Designing a nanobody against a ferredoxin from Actinomycetota

The surface this nanobody covers on its target, a ferredoxin from Actinomycetota, takes in a helical patch with exposed hydrophobic side chains, together with neighbouring loops and strands that carry several acidic groups.

Target sequence: MIKIYVDMDKCQHYGQCVFEAPEVFQLNADDKLEYQAEAPDDMLADLESAADVCPMQAIFLTKE

Starting nanobody: QWQLVESGGGLVQAGGSLRLSCTASGFTGDFSLAGWYRQTAGNEREWVAFIMGSGNTVYADSVKGRFTISRDNAKNTVYLQMNSLKPEDTAVYYCAAAALEERGVAHWGQGTPVTVSS

Computed backbone of the complex, before any changes:
């Protein structure tokens, strides 16, 4: 189980992570990021790519 | 169900302009996000410009002031106007989009090559 945390104070809601892990990250109708707080372990590679492309480095992952 | 088709790429001299188009064939909803990536051989894709469902836009620093993303909702088409092109802009350009009604899915085009000669 991978825990996902986005620091919303840093997040600029640019949506770069959406195209890297669309199963986890989406923009809503107000242009704000929504995300799942948990994901299966087999999504780790996509989640690492999403965290790496975030320009403000606002995405944090913890394997539990 | 629906697909993205890019067009408008080609060969252009430095300082020139191109306009890329990305049409969502079979689409009947609203985009939450659409945009352009580019990729050079041997490198990872890099984002270029996005347009959000509200119409707000964001650009990579390397293209600010030169590129403009826009959308024509009647045609389900996203455009990238590329002005003042540089050889460094040479890449395959990919369109990507996510719909408000289709959570968990993103669509990608097949890519359109752009070559900027000096």
């Amino acid at each position: 189980m991978i825990k996902i945390y986005v620091d919303m104070d840093k997040c600029q809601h640019y949506g770069q992570c959406v195209f890297e892990a669309p199963e986890v990250f989406q923009l809503n109708a107000d242009d704000k990021l929504e995300y799942q707080a948990e994901a299966p372990d087999d999504m780790l590679a996509d989640l690492e790519s999403a965290a790496d492309v975030c320009p403000m480095q606002a995405i944090f992952l913890t394997k539990e | 169900q629906w697909q993205l088709v890019e067009s408008g790429g080609g060969l252009v001299q430095a300082g020139g302009s191109l306009r890329l188009s990305c049409t969502a064939s079979g689409f009947t909803g609203d985009f939450s996000l659409a945009g352009w990536y580019r990729q050079t051989a041997g490198n990872e894709r890099e984002w270029v410009a996005f347009i959000m469902g509200s119409g707000n836009t964001v650009y990579a620093d390397s293209v600010k002031g030169r590129f403009t993303i826009s959308r024509d909702n009647a045609k389900n088409t996203v455009y990238l106007q590329m002005n003042s092109l540089k050889p460094e802009d040479t890449a395959v350009y990919y369109c990507a989009a996510a719909a408000l009604e289709e959570r968990g899915v993103a669509h990608w085009g097949q890519g359109t090559p752009v070559t900027v000669s000096s």

Numbering runs sequentially along each chain and follows no antibody scheme. At the start, the target's helical Phe19 meets binder Leu33, Tyr37, Phe50, Ala96, Ala106 and Trp108. The binder's CDR2 loop lies against target Tyr14 and Asp31, while CDR3 reaches target Pro22, Gln26, Asn28, Ala29 and Glu34.

Each trial changes the parent sequence, meaning the best binder so far, and is judged against it. All structures and shifts in binding described here are predicted, and none is measured.

1. In CDR3, Leu100 rests against target Asn28 and Ala29, while Glu101 has no lasting contact. Is changing leucine 100 to serine and glutamate 101 to serine harmful or helpful to the complex? Harmful, by prediction, so the parent stays. The variant cannot be placed reliably, but losing leucine's nonpolar contact is a plausible cause.

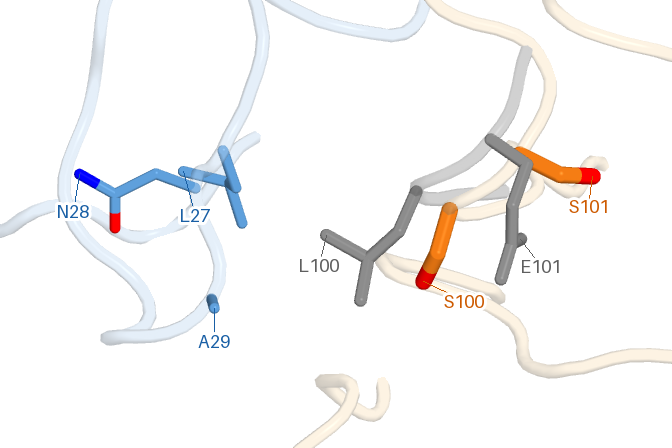
Leucine 100 and glutamate 101 to serine near target Asn28 and Ala29, with old side chains gray, new ones orange and target residues blue. These views use one predicted model apiece and draw its polar contacts as dashes; the text follows the consensus of the predictions, so the two can differ.

2. Val58 in CDR2 lies against target Tyr14. Were the binder to carry valine 58 to threonine, how would it fare? Likely on par with the parent, which is retained. Threonine only grazes the tyrosine, and its similar size may explain the small difference.

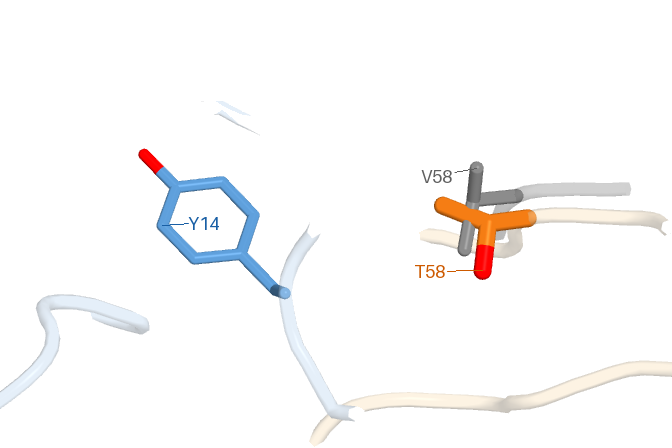
Valine 58 to threonine beside target Tyr14.

3. Leu33 in CDR1 sits among target Gly15, Val18, Phe19 and Leu27. Does the leucine 33 to tyrosine variant hold on more tightly? Seemingly not; its predicted grip loosens greatly, and it is dropped. No dependable pose emerges, but a large ring with a hydroxyl probably fits this hydrophobic spot poorly.

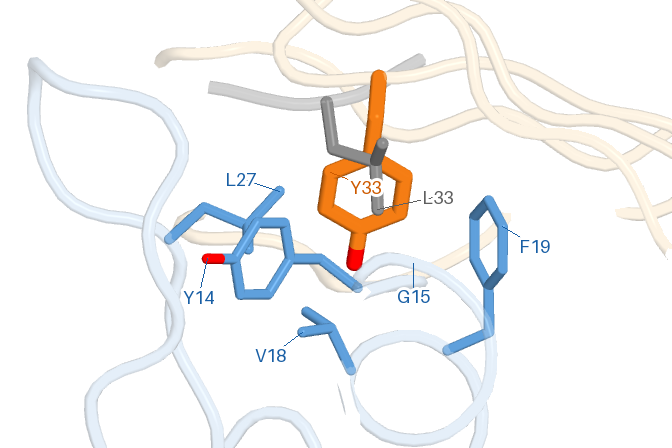
Leucine 33 to tyrosine among target Gly15, Val18, Phe19 and Leu27.

4. Gly53 in CDR2 brushes target Asp31, and Ala98 in CDR3 brushes target Val18 and Phe19. Does changing glycine 53 to phenylalanine and alanine 98 to threonine weaken or strengthen binding? It strengthens predicted binding, and both enter the parent sequence. Phe53 lies on target Ala29 and makes a backbone hydrogen bond to Asp31, while Thr98 presses on target Phe19. Either or both may help by filling space at the interface.

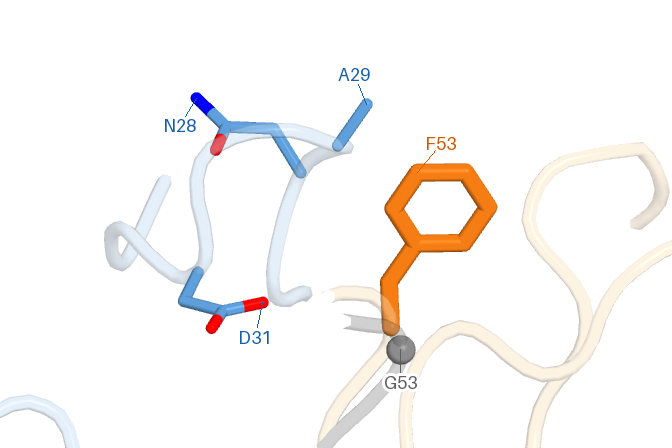
Glycine 53 to phenylalanine near target Ala29 and Asp31.

5. Met52 in CDR2 contacts target Tyr14, Leu27 and Asp31; Arg103 in CDR3 hydrogen-bonds to target Gln26 and forms a salt bridge with Glu34. Is changing methionine 52 to tyrosine and arginine 103 to lysine harmful or helpful? Helpful, as modelled, and both are carried forward. Tyr52 keeps methionine's contacts and adds a hydrogen bond to the backbone of target Tyr14, a residue that binder Trp47 now also touches. Lys103 keeps only the salt bridge, and binder Asn56 loses its hydrogen bond to target Asp31. The gains around Tyr14 may outweigh these losses, though neither change is tested alone.

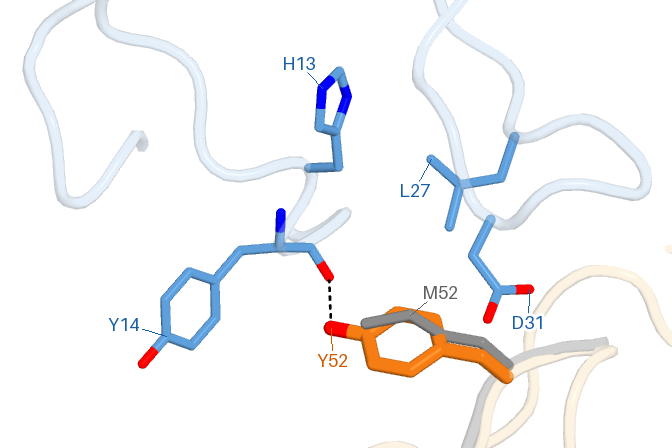
Methionine 52 to tyrosine near target Tyr14, Leu27 and Asp31.

6. Ser32 in CDR1 just reaches target Leu27, and Ala97 in CDR3 just reaches target Phe19. With serine 32 to tyrosine and alanine 97 to aspartate, how would the binder fare? Likely far worse than the parent, so neither is kept. Its placement is uncertain; crowding by tyrosine or a charge beside the hydrophobic patch could be responsible.

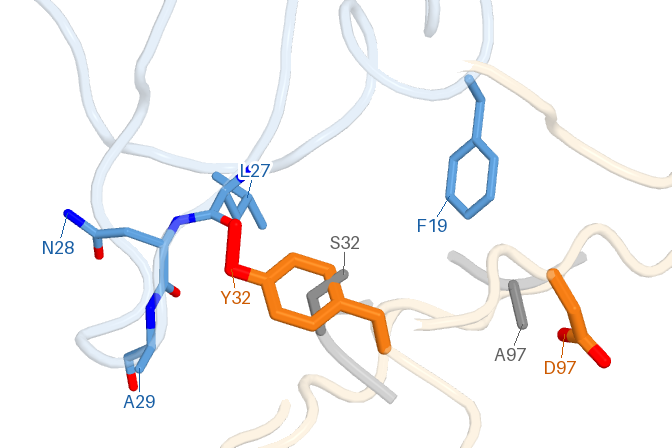
Serine 32 to tyrosine and alanine 97 to aspartate near target Phe19 and Leu27.

7. In CDR3, Lys103 pairs with target Glu34, and Gly104 skims target Pro22, Glu23 and Gln26. Does a variant with lysine 103 to asparagine and glycine 104 to tyrosine hold on more tightly? Seemingly not; its modelled grip loosens, and the parent stands. Tyr104 leans on target Glu23, but Asn103 only grazes target Gln26. The lost salt bridge may cost more than the ring supplies.

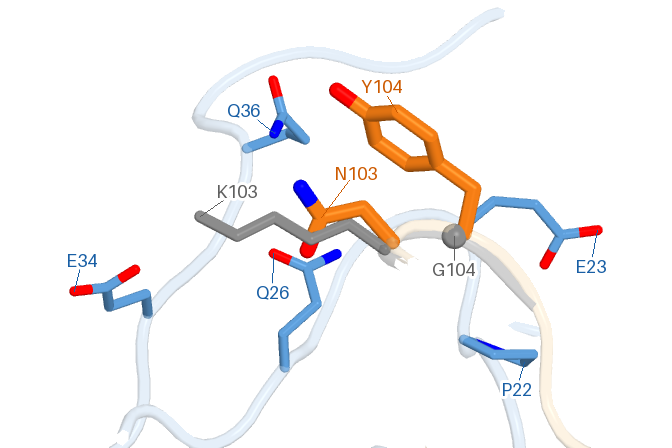
Lysine 103 to asparagine and glycine 104 to tyrosine near target Glu23, Gln26 and Glu34.

8. Binder Tyr52 hydrogen-bonds to the backbone of target Tyr14 and lies against Tyr14, Leu27 and Asp31. Does tyrosine 52 to aspartate weaken or strengthen binding? It sharply weakens predicted binding and is discarded. Asp52 hydrogen-bonds to target Tyr14 but sits close to Asp31, and binder Trp47 and Phe50 lose contact with that tyrosine. Repulsion between like charges and poorer packing probably both contribute.

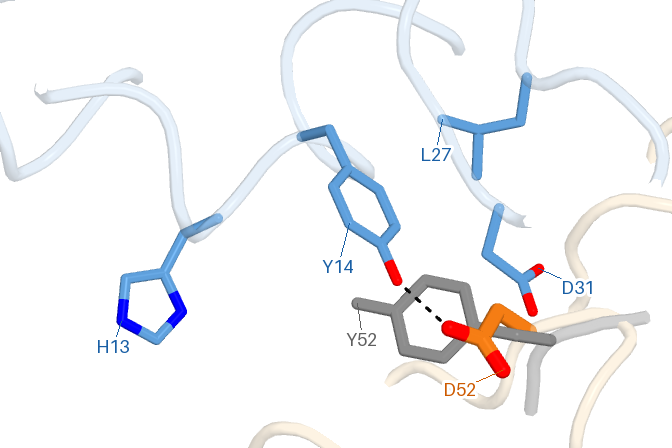
Tyrosine 52 to aspartate near target Tyr14 and Asp31.

9. Binder Leu33 contacts target Gly15, Val18, Phe19 and Leu27, and binder Thr98 also meets Phe19. Is changing leucine 33 to valine and threonine 98 to tyrosine harmful or helpful? Harmful, by prediction, and neither is adopted. Tyr98 spreads over target Val18, Phe19, Pro22 and Gln26 and hydrogen-bonds to the Pro22 backbone, while binder Ser32 gains a bond to the backbone of target Leu27. The shorter Val33, however, loses target Gly15 and Val18, which may matter more.

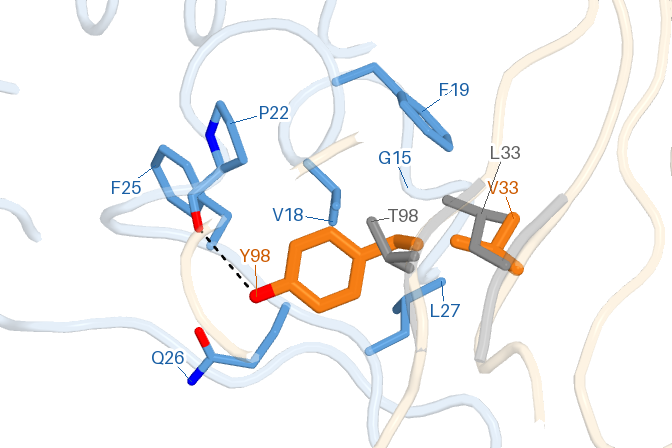
Leucine 33 to valine and threonine 98 to tyrosine near target Val18, Phe19 and Pro22.

10. Phe50 in CDR2 covers target Tyr14, Gly15, Gln16 and Phe19. Were the binder to carry phenylalanine 50 to threonine, how would it fare? Likely far worse, so the parent stays. Thr50 hydrogen-bonds to the backbone of target Tyr14, which apparently cannot replace the ring's broad packing.

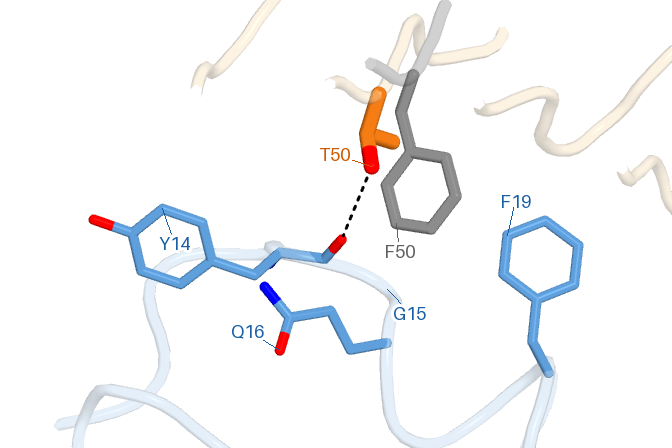
Phenylalanine 50 to threonine near target Tyr14, Gln16 and Phe19.

11. Asn56 in CDR2 lightly touches target Asp31, and binder Thr98 rests on target Phe19. Does a variant with asparagine 56 to glutamine and threonine 98 to leucine hold on more tightly? Seemingly not; its computed grip loosens greatly, and it is dropped. Gln56 remains peripheral, Leu98 adds contact with target Val18, and hydrogen bonds appear elsewhere to the backbones of target His13 and Pro22. Binder Leu33 loses target Val18 and binder Phe50 loses target Gly15, but the contacts do not explain so large a decline.

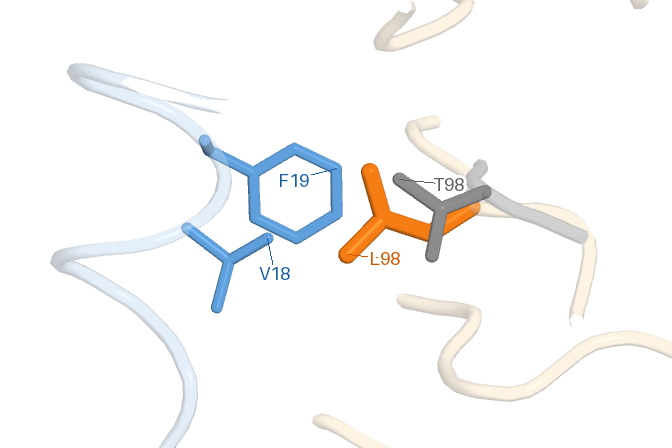
Threonine 98 to leucine beside target Val18 and Phe19.

12. Ser54 in CDR2 hydrogen-bonds to target Asp31 through backbone and side chain, and Ala106 in CDR3 tucks against target Phe19 and Pro22. Does changing serine 54 to arginine and alanine 106 to tyrosine weaken or strengthen binding? It greatly weakens expected binding, and the parent stands. There is no trustworthy pose, but either site may lack room for a large side chain.

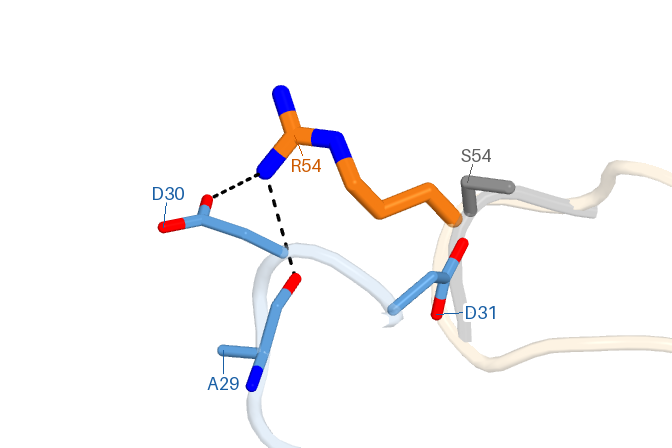
Serine 54 to arginine near target Ala29, Asp30 and Asp31.

13. Binder Phe53 lies on target Ala29 and makes a backbone hydrogen bond to Asp31. Is phenylalanine 53 to arginine harmful or helpful? Neither; it is predicted to be roughly neutral, and phenylalanine stays. Arg53 keeps both interactions and adds a hydrogen bond to the Ala29 backbone, while binder Leu33 loses target Val18. An aromatic ring seems unnecessary here.

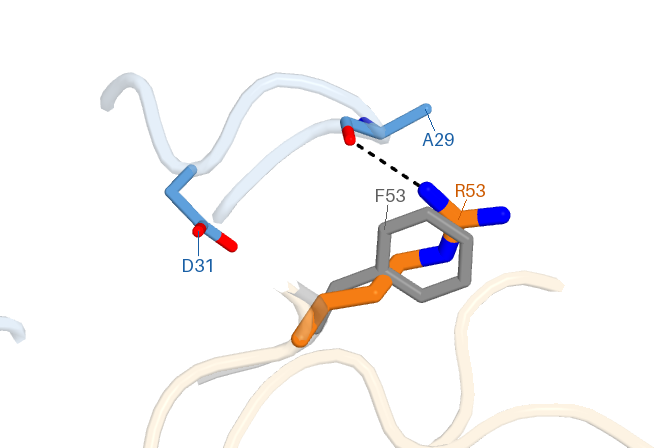
Phenylalanine 53 to arginine beside target Ala29 and Asp31.

14. Binder Phe50 spans target Tyr14, Gly15, Gln16 and Phe19. With phenylalanine 50 to arginine, how would the binder fare? Likely far worse than the parent, which is retained. The variant finds no reliable position, perhaps because a charge would be buried where the ring sits.

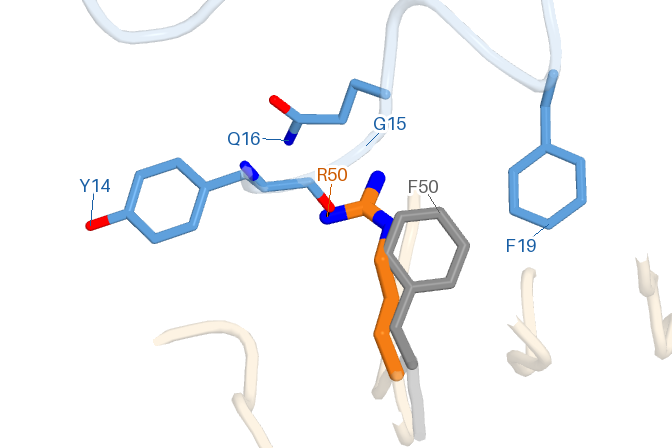
Phenylalanine 50 to arginine near target Tyr14, Gln16 and Phe19.

15. In CDR3, Thr98 meets target Phe19, and Leu100 meets target Asn28 and Ala29. Does a variant with threonine 98 to serine and leucine 100 to phenylalanine hold on more tightly? Seemingly not; its predicted grip loosens, and neither change is kept. Phe100 preserves leucine's contacts, whereas Ser98 only skims target Val18 and Phe19. Threonine's missing methyl group may be the cause, though the new ring could share the blame.

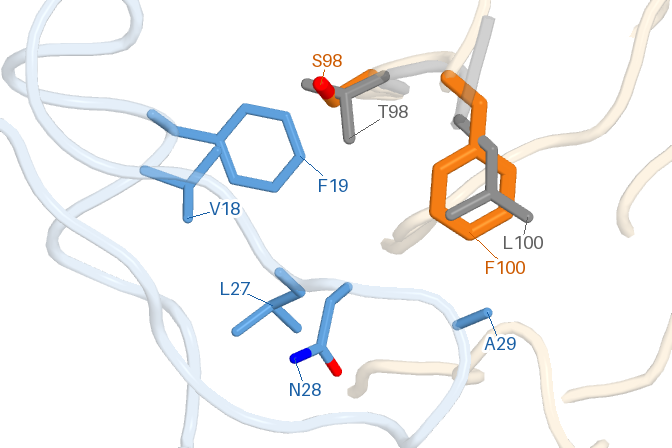
Threonine 98 to serine and leucine 100 to phenylalanine near target Phe19, Asn28 and Ala29.

16. In the current parent sequence, Val58 has no lasting contact with the target. Does valine 58 to threonine weaken or strengthen binding? It strengthens predicted binding and is carried forward. Thr58 settles against target Tyr14. The same change is neutral in trial 2, so its value seems to depend on the changes adopted since, perhaps Tyr52, which touches the same target residue.

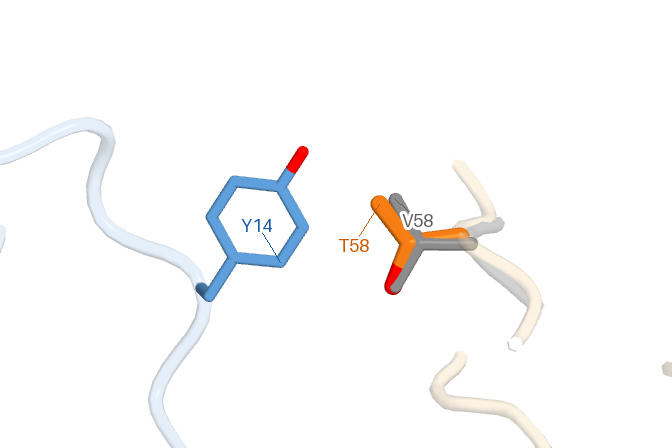
Valine 58 to threonine beside target Tyr14.

17. Binder Leu33 nestles among target Gly15, Val18, Phe19 and Leu27, and binder Gly104 brushes target Pro22, Glu23 and Gln26. Is changing leucine 33 to aspartate and glycine 104 to valine harmful or helpful? Very harmful, as modelled, and both are discarded. The pose is uncertain. A charge in the hydrophobic patch is a likely cause, though valine might also strain CDR3.

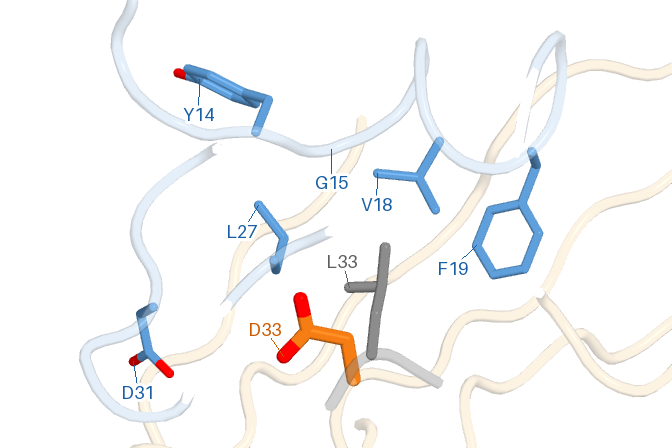
Leucine 33 to aspartate, overlaid on the parent's pose, near target Val18, Phe19 and Leu27.

18. Binder Leu100 rests on target Asn28 and Ala29. Were the binder to carry leucine 100 to aspartate, how would it fare? Likely far worse, so the parent stays. Asp100 hardly reaches target Ala29, binder Lys103 loses its salt bridge, and binder Thr58 leaves target Tyr14. A short, negative side chain probably packs poorly and is unwelcome near this acidic surface.

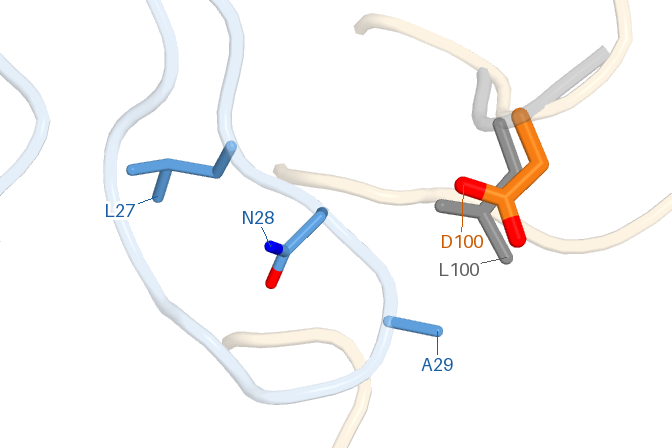
Leucine 100 to aspartate near target Asn28 and Ala29.

19. Binder Phe53 engages target Ala29 and Asp31, and binder Ala97 grazes target Phe19. Does changing phenylalanine 53 to arginine and alanine 97 to valine weaken or strengthen binding? It weakens computed binding, and neither is adopted. Arg53 behaves as in trial 13 and Val97 gains nothing, while binder Trp47 loses target Tyr14 and binder Lys103 loses its salt bridge. Since arginine alone is neutral in a nearly identical parent, valine is the likelier cause, perhaps by shifting CDR3.

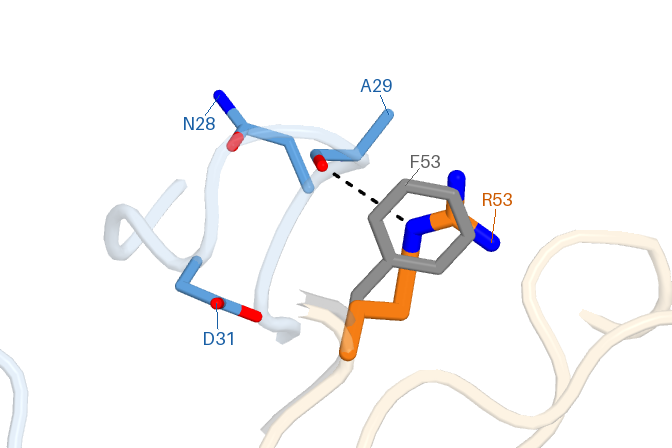
Phenylalanine 53 to arginine near target Asn28, Ala29 and Asp31.

The best design overall comes from trial 16. It carries glycine 53 to phenylalanine, alanine 98 to threonine, methionine 52 to tyrosine, arginine 103 to lysine and valine 58 to threonine. It is predicted to bind far better than the starting nanobody, and its interface is modelled with confidence.

Final sequence: QWQLVESGGGLVQAGGSLRLSCTASGFTGDFSLAGWYRQTAGNEREWVAFIYFSGNTTYADSVKGRFTISRDNAKNTVYLQMNSLKPEDTAVYYCAATALEEKGVAHWGQGTPVTVSS

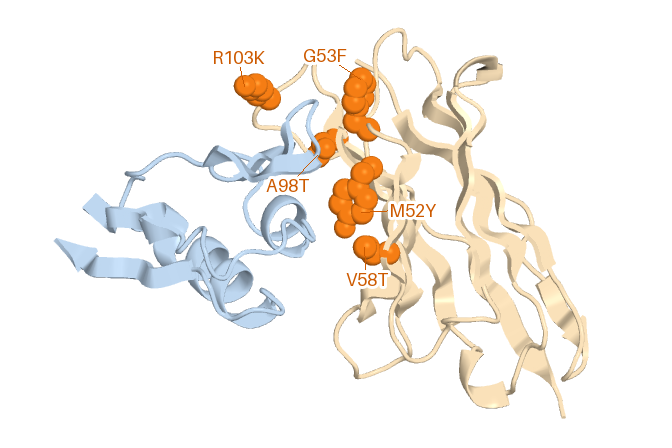
The whole final complex, with the target pale blue, the binder pale orange and side chains that differ from the start as orange spheres.

The predictions favor a close-fitting hydrophobic cover over target Phe19 and its neighbours, built from binder Leu33 and Phe50 with Tyr37, Ala96, Thr98, Ala106 and Trp108. Single changes argue strongly for leucine at 33 and an aromatic ring at 50. Threonine at 98 and alanine at 97 and 106 are also preferred, though only on the evidence of paired changes.

Around that centre, they favor binder Tyr52, Thr58 and framework Trp47 against target Tyr14, and hydrogen bonds from binder positions 53 and 54 to target Asp31, with phenylalanine or arginine acceptable at 53. In CDR3 they favor a nonpolar leucine at 100 over target Asn28 and Ala29, and a positive charge at 103 facing target Glu34. They disfavor charges in the hydrophobic patch, acidic side chains at 52 or 100, and new contacts gained at the expense of the packing by Leu33 and Phe50.